User: The target is a polysaccharide deacetylase family protein from Bacteroidota.

Target sequence: MYLVRTPAPVSWLYPKLLWHGDRDRKVVYLTFDDGPVPEATPWVLDRLASHGAQATFFCVGSNADAYPELVERIRAEGHGIGGHTWDHRNGRKEQDRAYFRSVISCQNALATHLFRPPYGRLNRHQMHLLSRRYCIVMWDVLSGDFDARCSPDRCARNVLFHARNGSIVVFHDSVKAWPRLREALPRVLTDLQEQGYSFEALPGSTTDLPDSFQASMPPTRS

Starting minibinder sequence: MDFVFLGNLERFLIAFEYFKKNYNEGDDDYKVLKEILKENFDYFEKNGKISKEIKEEFKKFFK

This is the structural model for those sequences.
């Protein structure tokens, strides 16, 4: 089972991870994991372009290697690129050395400091070492497009009901998610835009993120 | 997620107090937050960083 919305205390417990953007800006950061693939990624790019929207793609290294023209298109159309390991490894199930090689080869091939761990899973050692070199991007809202038990309408509603200023939202530009993605994404783009949201790519460097980009904690007193 | 709250006991205590005040068993995210808090508590307890009073409070609250 997964949570559609990441609870605020989680971001306080793990401040080295990026959970959301600036809560004072009416921006949603759409993100797409597991691509690029010809079955989904070109269509996502077309939908984004038709709304004047930009997003961030967390690419699997082997897919990027297989479809370099799609990676070039993502860049040319002004989107962000992050890595998602070379072969979609689960950090909790791998020896650290093999995991780091998979992460680093993907990050170097894509020339990016943005990283999202597959399944959102890291051990403590991995988180410590990787956060010194990469911006580890988590999320605020999961669409659920990867879940075959989730209707396309439910995927759209998951995003529309929970997205707010600065939300990082997860979709998947993958064959598995395609049946839900193709119906949910157009509705999400239209309805959030009508509410006054803009859609931006995540900043490309951890050294350029302002302290206030995610700094949101309740006061310790009063 | 395997999250560890190293060297930041204050953030754990703030998160625990917030959880006690704002969440109950009927909330969708109660179970996940409880699990995350227990994981951090176990880490700090194992490393001797939690006072006896907080240990007792945490164990009593999550009995």
């Amino acid at each position: 089972m997964y949570l559609v919305r990441t609870p605020a205390p989680v971001s306080w417990l793990y401040p080295k991870l990026l959970w959301h953007g600036d809560r004072d800006r009416k921006v949603v950061y759409l993100t797409f994991d597991d691509g690029p693939v010809p079955e989904a990624t070109p269509w996502v790019l077309d939908r984004l372009a038709s709304h004047g929207a930009q997003a961030t793609f967390f690419c699997v290294g082997s897919n990027a290697d297989a479809y370099p023209e799609l990676v070039e298109r993502i860049r040319a159309e002004g989107h962000g690129i992050g890595g998602h390991t070379w072969d979609h490894r689960n950090g909790r199930k791998e020896q650290d050395r093999a995991y780091f090689r998979s992460v680093i080869s993907c990050q170097n091939a894509l020339a990016t400091h943005l990283f999202r761990p597959p399944y959102g899973r890291l051990n403590r050692h991995q988180m410590h070492l990787l956060s010194r070199r990469y911006c580890i991007v988590m999320w605020d809202v999961l669409s659920g497009d990867f879940d075959a038990r989730c209707s396309p309408d439910r995927c759209a509603r998951n995003v529309l009901f929970h997205a707010r200023n600065g939300s990082i939202v997860v979709f998947h530009d993958s064959v598995k998610a395609w049946p839900r993605l193709r119906e949910a994404l157009p509705r999400v783009l239209t309805d959030l835009q009508e509410q006054g949201y803009s859609f931006e790519a995540l900043p490309g460097s951890t050294t350029d993120l302002p302290d206030s980009f995610q700094a949101s904690m309740p006061p310790t007193r009063s | 997620m395997d999250f560890v709250f190293l060297g930041n006991l204050e953030r754990f205590l703030i998160a625990f107090e917030y959880f006690k005040k704002n969440y109950n068993e009927g909330d969708d995210d109660y179970k996940v937050l409880k699990e995350i808090l227990k994981e951090n508590f176990d880490y700090f307890e194992k490393n001797g960083k939690i006072s006896k009073e907080i240990k007792e409070e945490f164990k009593k609250f999550f009995k």

The structures and binding outcomes here are all predictions, with no measurements behind them.

The first round makes D2H and L33I in the binder. D2 forms a salt bridge with target R92, and L33 touches target P7. What happens?

Expert: Predicted binding stays about the same, so the starting design remains the reference. H2 only grazes target R92, G120 and L122, while I33 keeps target P7. New contacts with target N123, P9 and V10 may offset the lost bridge, or it may matter little.

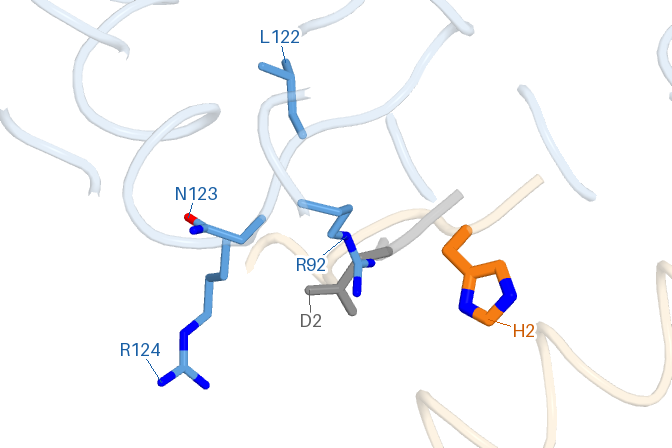
D2H near target R92, L122, N123 and R124, with the old side chain gray, the new one orange and target residues blue. In every panel, a dashed line is a polar contact in that particular model; the text goes by what most predictions agree on, which may be fewer bonds.

User: What about I14V with L33F? I14 has no consistent target partner, and L33 rests against target P7.

Expert: The pair is predicted to weaken binding and is dropped. The binder cannot be placed reliably, so contacts offer no explanation, and neither substitution can be blamed alone.

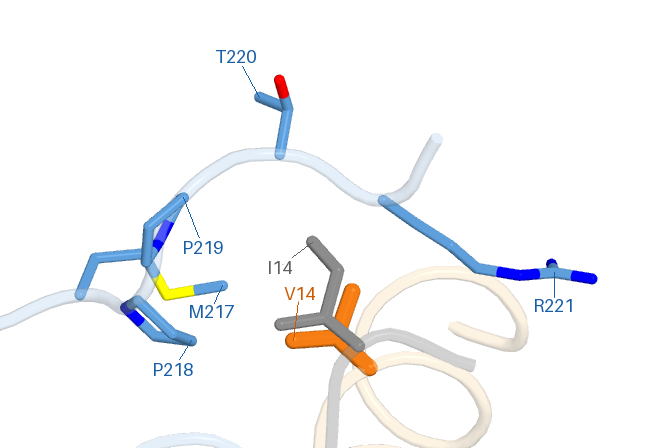
I14V with target residues M217 through R221.

User: D29 lies against target L3 and P7 and forms a salt bridge with target R5. How does D29L fare?

Expert: It is predicted to be harmful, and D29 stays. No dependable bound arrangement emerges. Leucine cannot pair with arginine, and its greasy bulk may also suit this binder loop poorly.

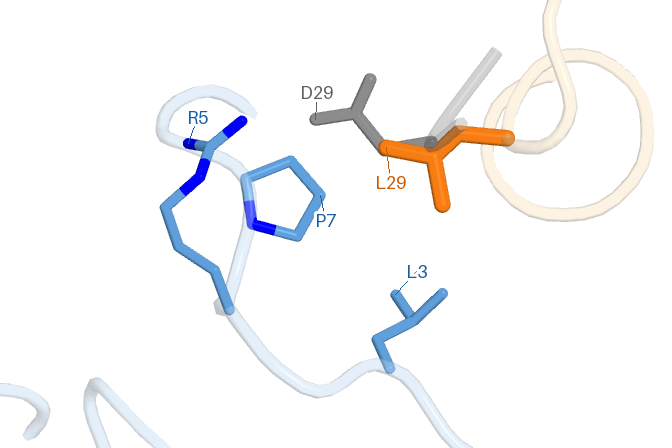
D29L beside target L3, R5 and P7.

User: Next come F3L and I36V. F3 touches target Y14, L17 and W19, with a backbone hydrogen bond to that tyrosine, which binder I36 also contacts.

Expert: Together they are predicted to be harmless but bring no gain, so the reference stands. L3 in the binder has no lasting contact, and V36 just brushes target L13 and Y14. The phenylalanine's contacts appear dispensable.

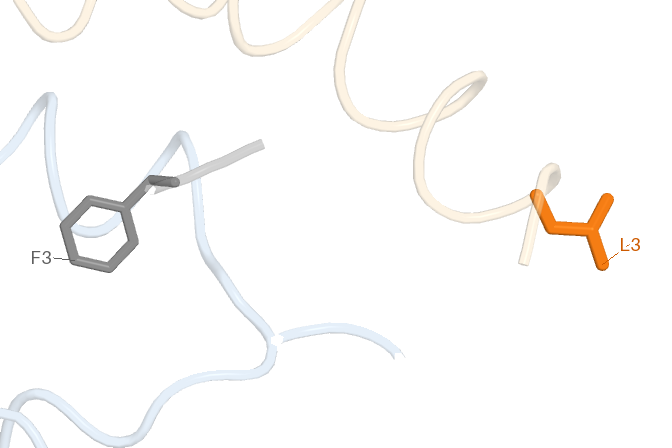
F3L, with the old binder laid onto the new pose and no target residue close enough to draw.

User: And F3T alone, replacing the same ring at target Y14, L17 and W19?

Expert: This is predicted to strengthen binding and becomes the reference. T3 has no regular partner, but binder I14 gains target W12. Since leucine also gives up the ring's contacts, losing them hardly explains the gain. Perhaps a small polar residue lets the loop settle more favorably.

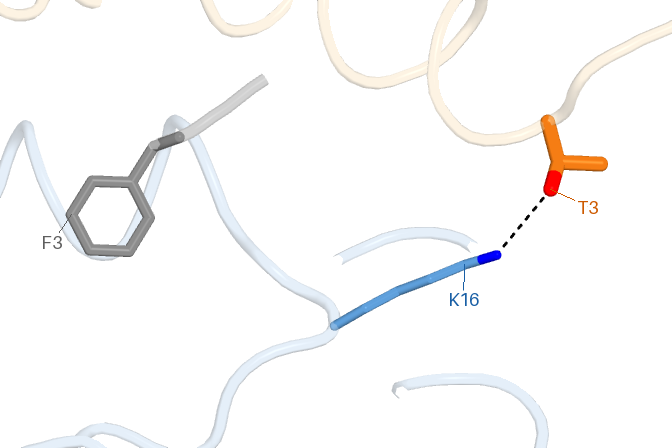
F3T near target K16, with the old binder laid onto the new pose.

User: A15, in the binder's first helix, sits against target L13. What does A15Y do?

Expert: It is predicted to weaken binding greatly, so alanine stays. The complex has no trustworthy geometry. Tyrosine probably needs far more room than a methyl group leaves beside that leucine.

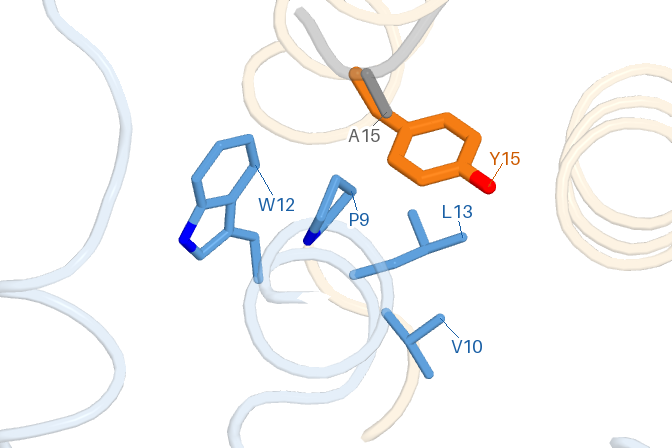
A15Y among target P9, V10, W12 and L13.

User: This round combines V4Y and I36A. V4 now touches target K16, and I36 touches target Y14.

Expert: The combination is predicted to be helpful, and both enter the reference. Y4 reaches target K16, S131 and R132, while A36 retains target Y14. Binder L6 gains target Y14, binder L33 gains target P9, and binder G7 makes a backbone-to-backbone hydrogen bond with target L13. Binder I14 loses target W12, and binder E39 loses a salt bridge with target R92. The larger ring may anchor the loop while alanine makes room, but their contributions cannot be separated.

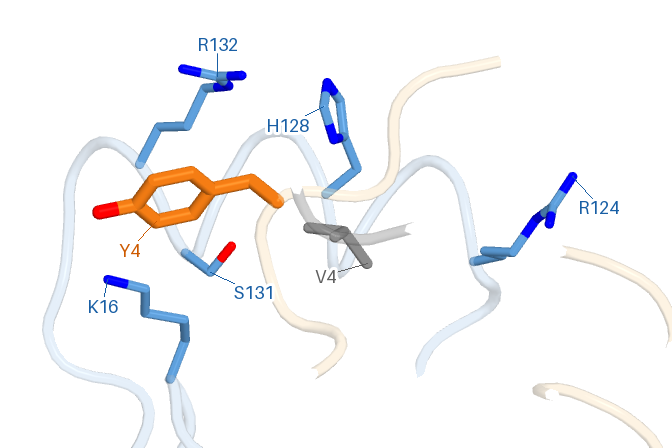
V4Y with target K16, R124, H128, S131 and R132.

User: How about F5L with E57D? F5 contacts target Y14, R124, M127 and H128, while E57, in the binder's third helix, has no stable contact.

Expert: Binding is predicted to weaken, and neither is kept. L5 touches target K16, M127 and H128 but misses Y14 and R124, although binder L6 picks up that arginine. D57 stays unengaged, making the lost ring the likelier cause.

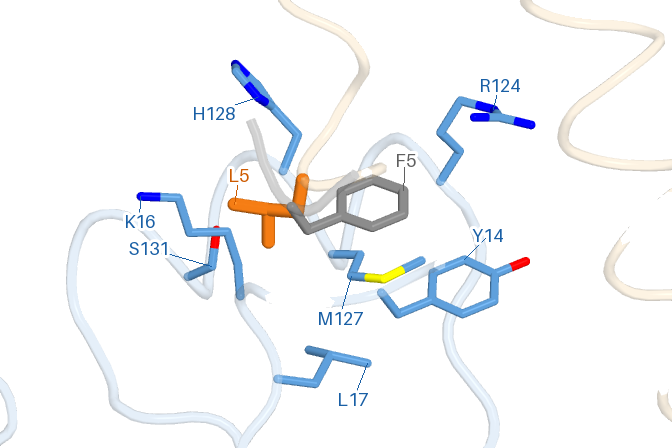
F5L amid target Y14, K16, R124, M127 and H128.

User: L6 leans on target Y14, and V32 on target L3. What follows from L6E with V32T?

Expert: These substitutions are predicted to be harmful, leaving the reference unchanged. T32 keeps its partner, but E6 has none and the binder shifts. Its F5 loses target Y14, M127 and H128, while its E39 regains the bridge to target R92. A charge in place of leucine may unsettle the loop's hydrophobic packing, though T32 could contribute.

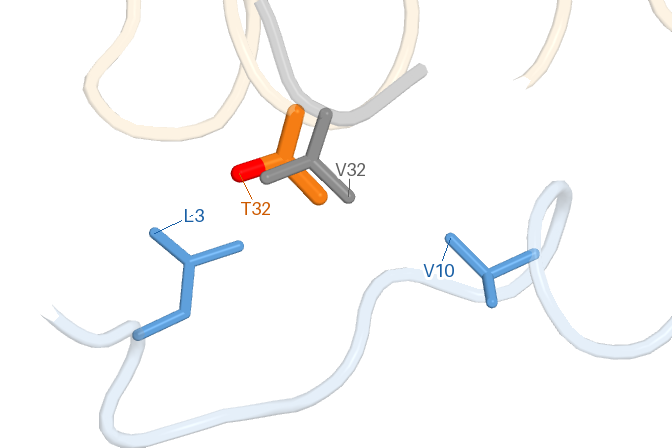
V32T beside target L3 and V10.

User: Consider D2S with N40V. The D2 backbone now hydrogen-bonds to target H128, and N40 lies against target L13.

Expert: The pair is predicted to be very harmful and is discarded. With no reliable placement of the binder, the cause remains open.

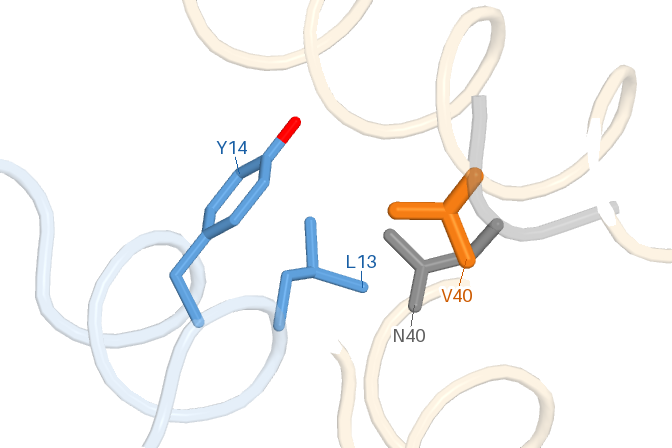
N40V beside target L13 and Y14.

User: What of R11Y with L33F? R11 hydrogen-bonds to the backbone of target W12 and touches target P15 and M217. L33 meets target P7 and P9.

Expert: Binding is predicted to weaken sharply, so the reference holds. No credible complex results. Tyrosine probably cannot reproduce arginine's flexible hydrogen bonding, and phenylalanine may crowd the prolines. Both rounds with L33F so far fare poorly, but neither isolates it.

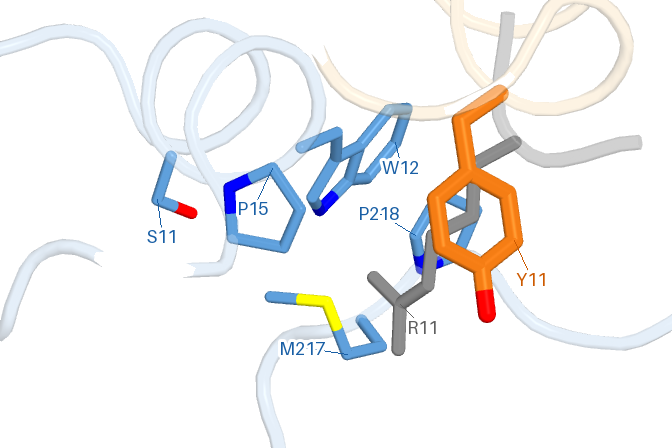
R11Y with target S11, W12, P15, M217 and P218.

User: Now E10M accompanies N40V. E10 has no persistent target contact, and N40 touches target L13.

Expert: This is predicted to weaken binding severely and is not kept. M10 stays unengaged and V40 still meets target L13. However, binder F5 and L6 lose target Y14, and binder G7 loses its backbone bond. N40V is common to two large setbacks, suggesting that asparagine helps support the loop.

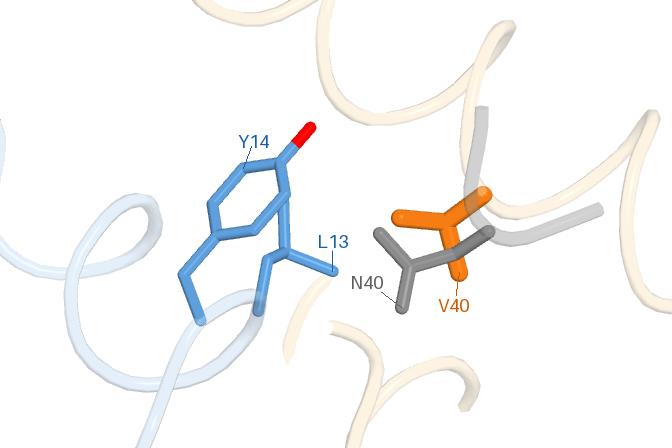
N40V with target L13 and Y14.

User: Y43, in the binder's second helix, only skims target R124. What does Y43E change?

Expert: It is predicted to be about neutral, and the reference keeps Y43. E43 does form a salt bridge with target R124, but the cost of drawing both charges away from water may cancel the benefit.

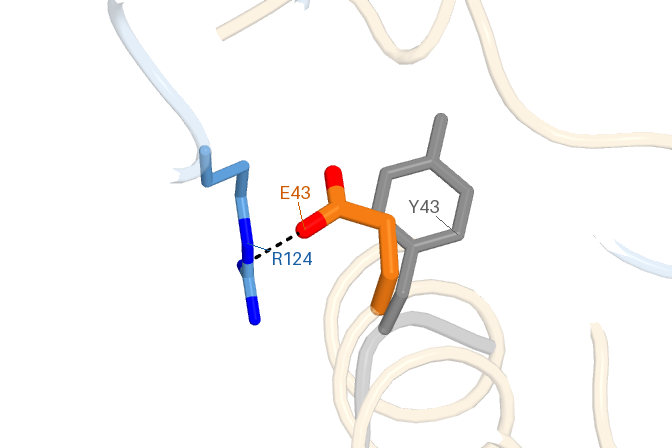
Y43E next to target R124.

User: What about F5L by itself, replacing the ring that contacts target Y14, R124, M127 and H128?

Expert: It is predicted to be harmful even without E57D, so F5 stays. L5 touches target M127, H128 and S131, and binder L6 picks up target R124. Leucine apparently cannot span from target Y14 to that helix as the broad aromatic ring does.

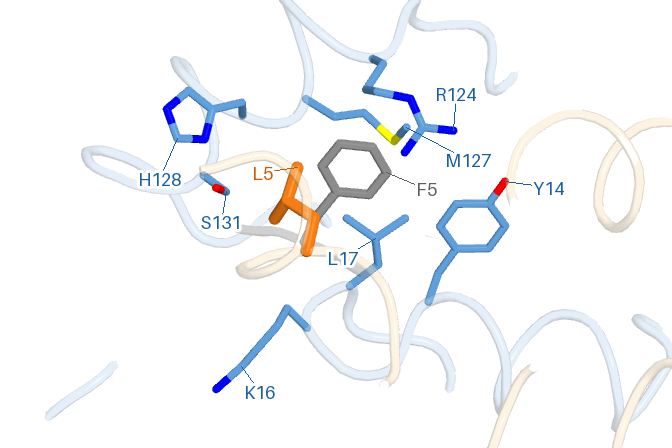
F5L with target Y14, R124, M127, H128 and S131.

User: Take Y4H with L6N. Y4 rests on target K16, S131 and R132, and L6 on target Y14.

Expert: They are predicted to weaken binding and are set aside. Neither new residue holds a contact, and binder F5 loses target Y14, R124 and M127, although binder E39 bridges to target R92. As in the L6E round, a more polar loop seems to pull away from its site.

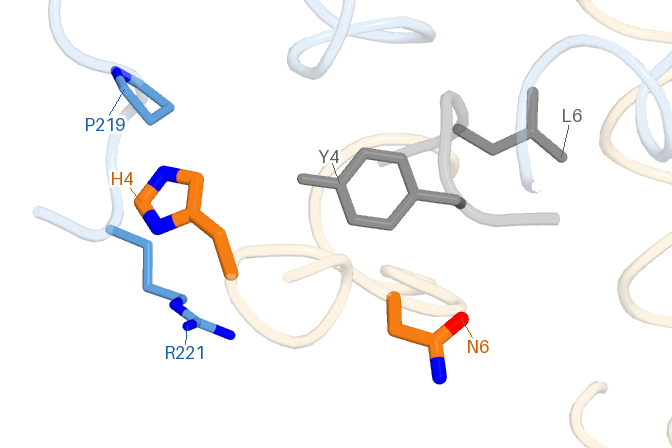
Y4H and L6N near target P219 and R221, with the old binder laid onto the new pose.

User: How do D29G and L33V fare? D29 now touches target L3 and P7, and L33 touches target P7 and P9.

Expert: They are predicted to strengthen binding, giving a new reference. G29 only brushes target L3 and P7, V33 keeps both prolines, and binder R11 adds a hydrogen bond to the backbone of target S216. Smaller residues may let the binder seat better, which would fit the D29L and L33F rounds, but neither substitution earns the credit alone.

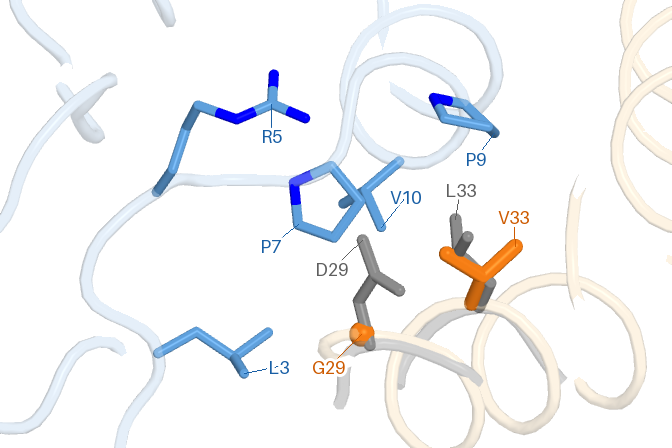
L33V and D29G with target L3, R5, P7, P9 and V10.

User: N40 sits against target L13. What happens with N40T alone?

Expert: It is predicted to be harmful, so N40 remains. T40 keeps target L13 and binder Y43 gains target R124, yet binder Y4 loses target K16, S131 and R132. Threonine and valine both branch close to the backbone and lack asparagine's amide, and either feature might disturb the loop indirectly.

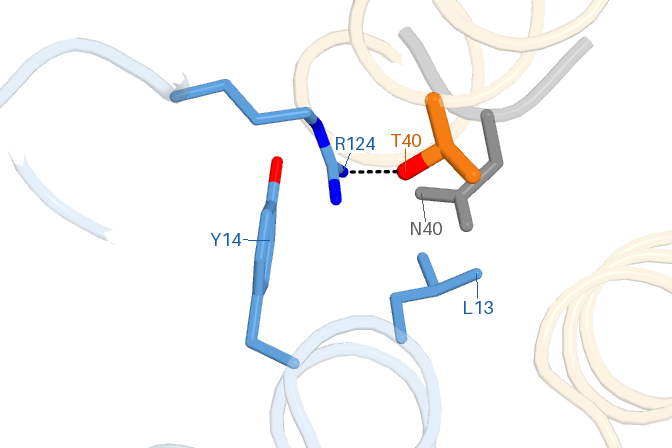
N40T near target L13, Y14 and R124.

User: And E39D together with N40T? E39 hydrogen-bonds to target Y14, and N40 contacts target L13.

Expert: The pair is predicted to weaken binding, and the reference is retained. D39 keeps the hydrogen bond and adds a salt bridge with target R124, while T40 still touches target L13. These contacts do not explain the decline, but the cost of N40T plausibly persists.

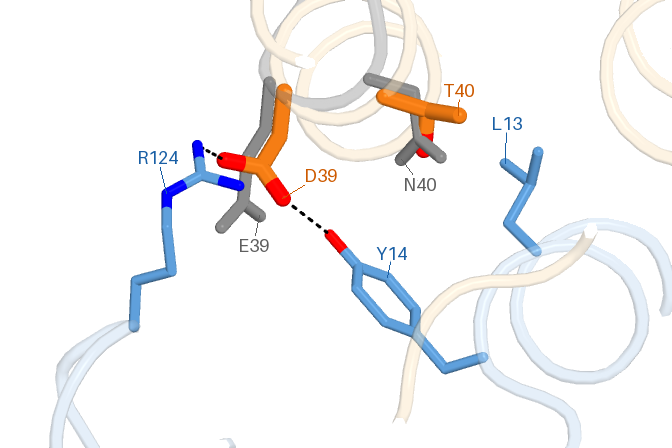
E39D and N40T near target L13, Y14 and R124.

User: Which design is best overall?

Expert: The one carrying F3T, V4Y, D29G, L33V and I36A. It is predicted to bind far better than the start, with a confidently modelled interface.

Final sequence: MDTYFLGNLERFLIAFEYFKKNYNEGDDGYKVVKEALKENFDYFEKNGKISKEIKEEFKKFFK

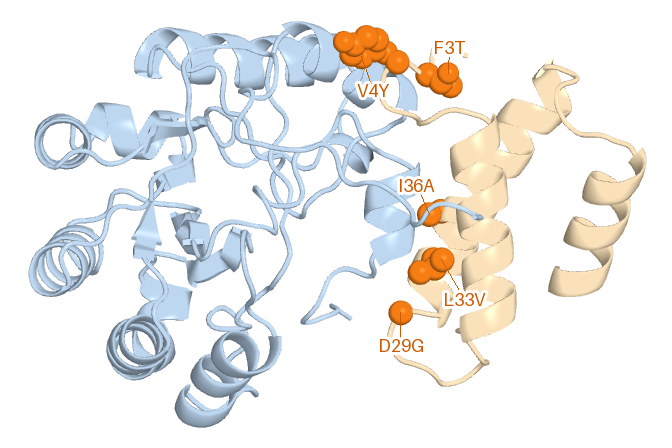
The final complex, with the target pale blue, the binder pale orange and side chains that differ from the start as orange spheres.

User: What does this target want from a binder?

Expert: The predictions favor close packing around target L13 and Y14. Binder F12, A15, L37 and N40 surround the leucine, and G7 bonds to its backbone. Binder F5, L6 and A36 meet the tyrosine, and E39 hydrogen-bonds to it.

In the binder's opening loop, they favor threonine at 3, hydrophobic leucine at 6, and aromatic rings at 4 and 5 against the target helix spanning R124 to R132. Arginine suits position 11, bonding to the backbones of target W12 and S216. Near target L3, P7 and P9, the preferred binder combination is compact: G29, V32 and V33.

The predictions argue against tyrosine at 15, leucine at 5 or 29, and threonine at 40. Paired substitutions also cast doubt on valine at 40, polar residues at 6, and rings at 11 or 33. Added salt bridges bring no evident predicted gain, so shape and loop positioning appear to matter more.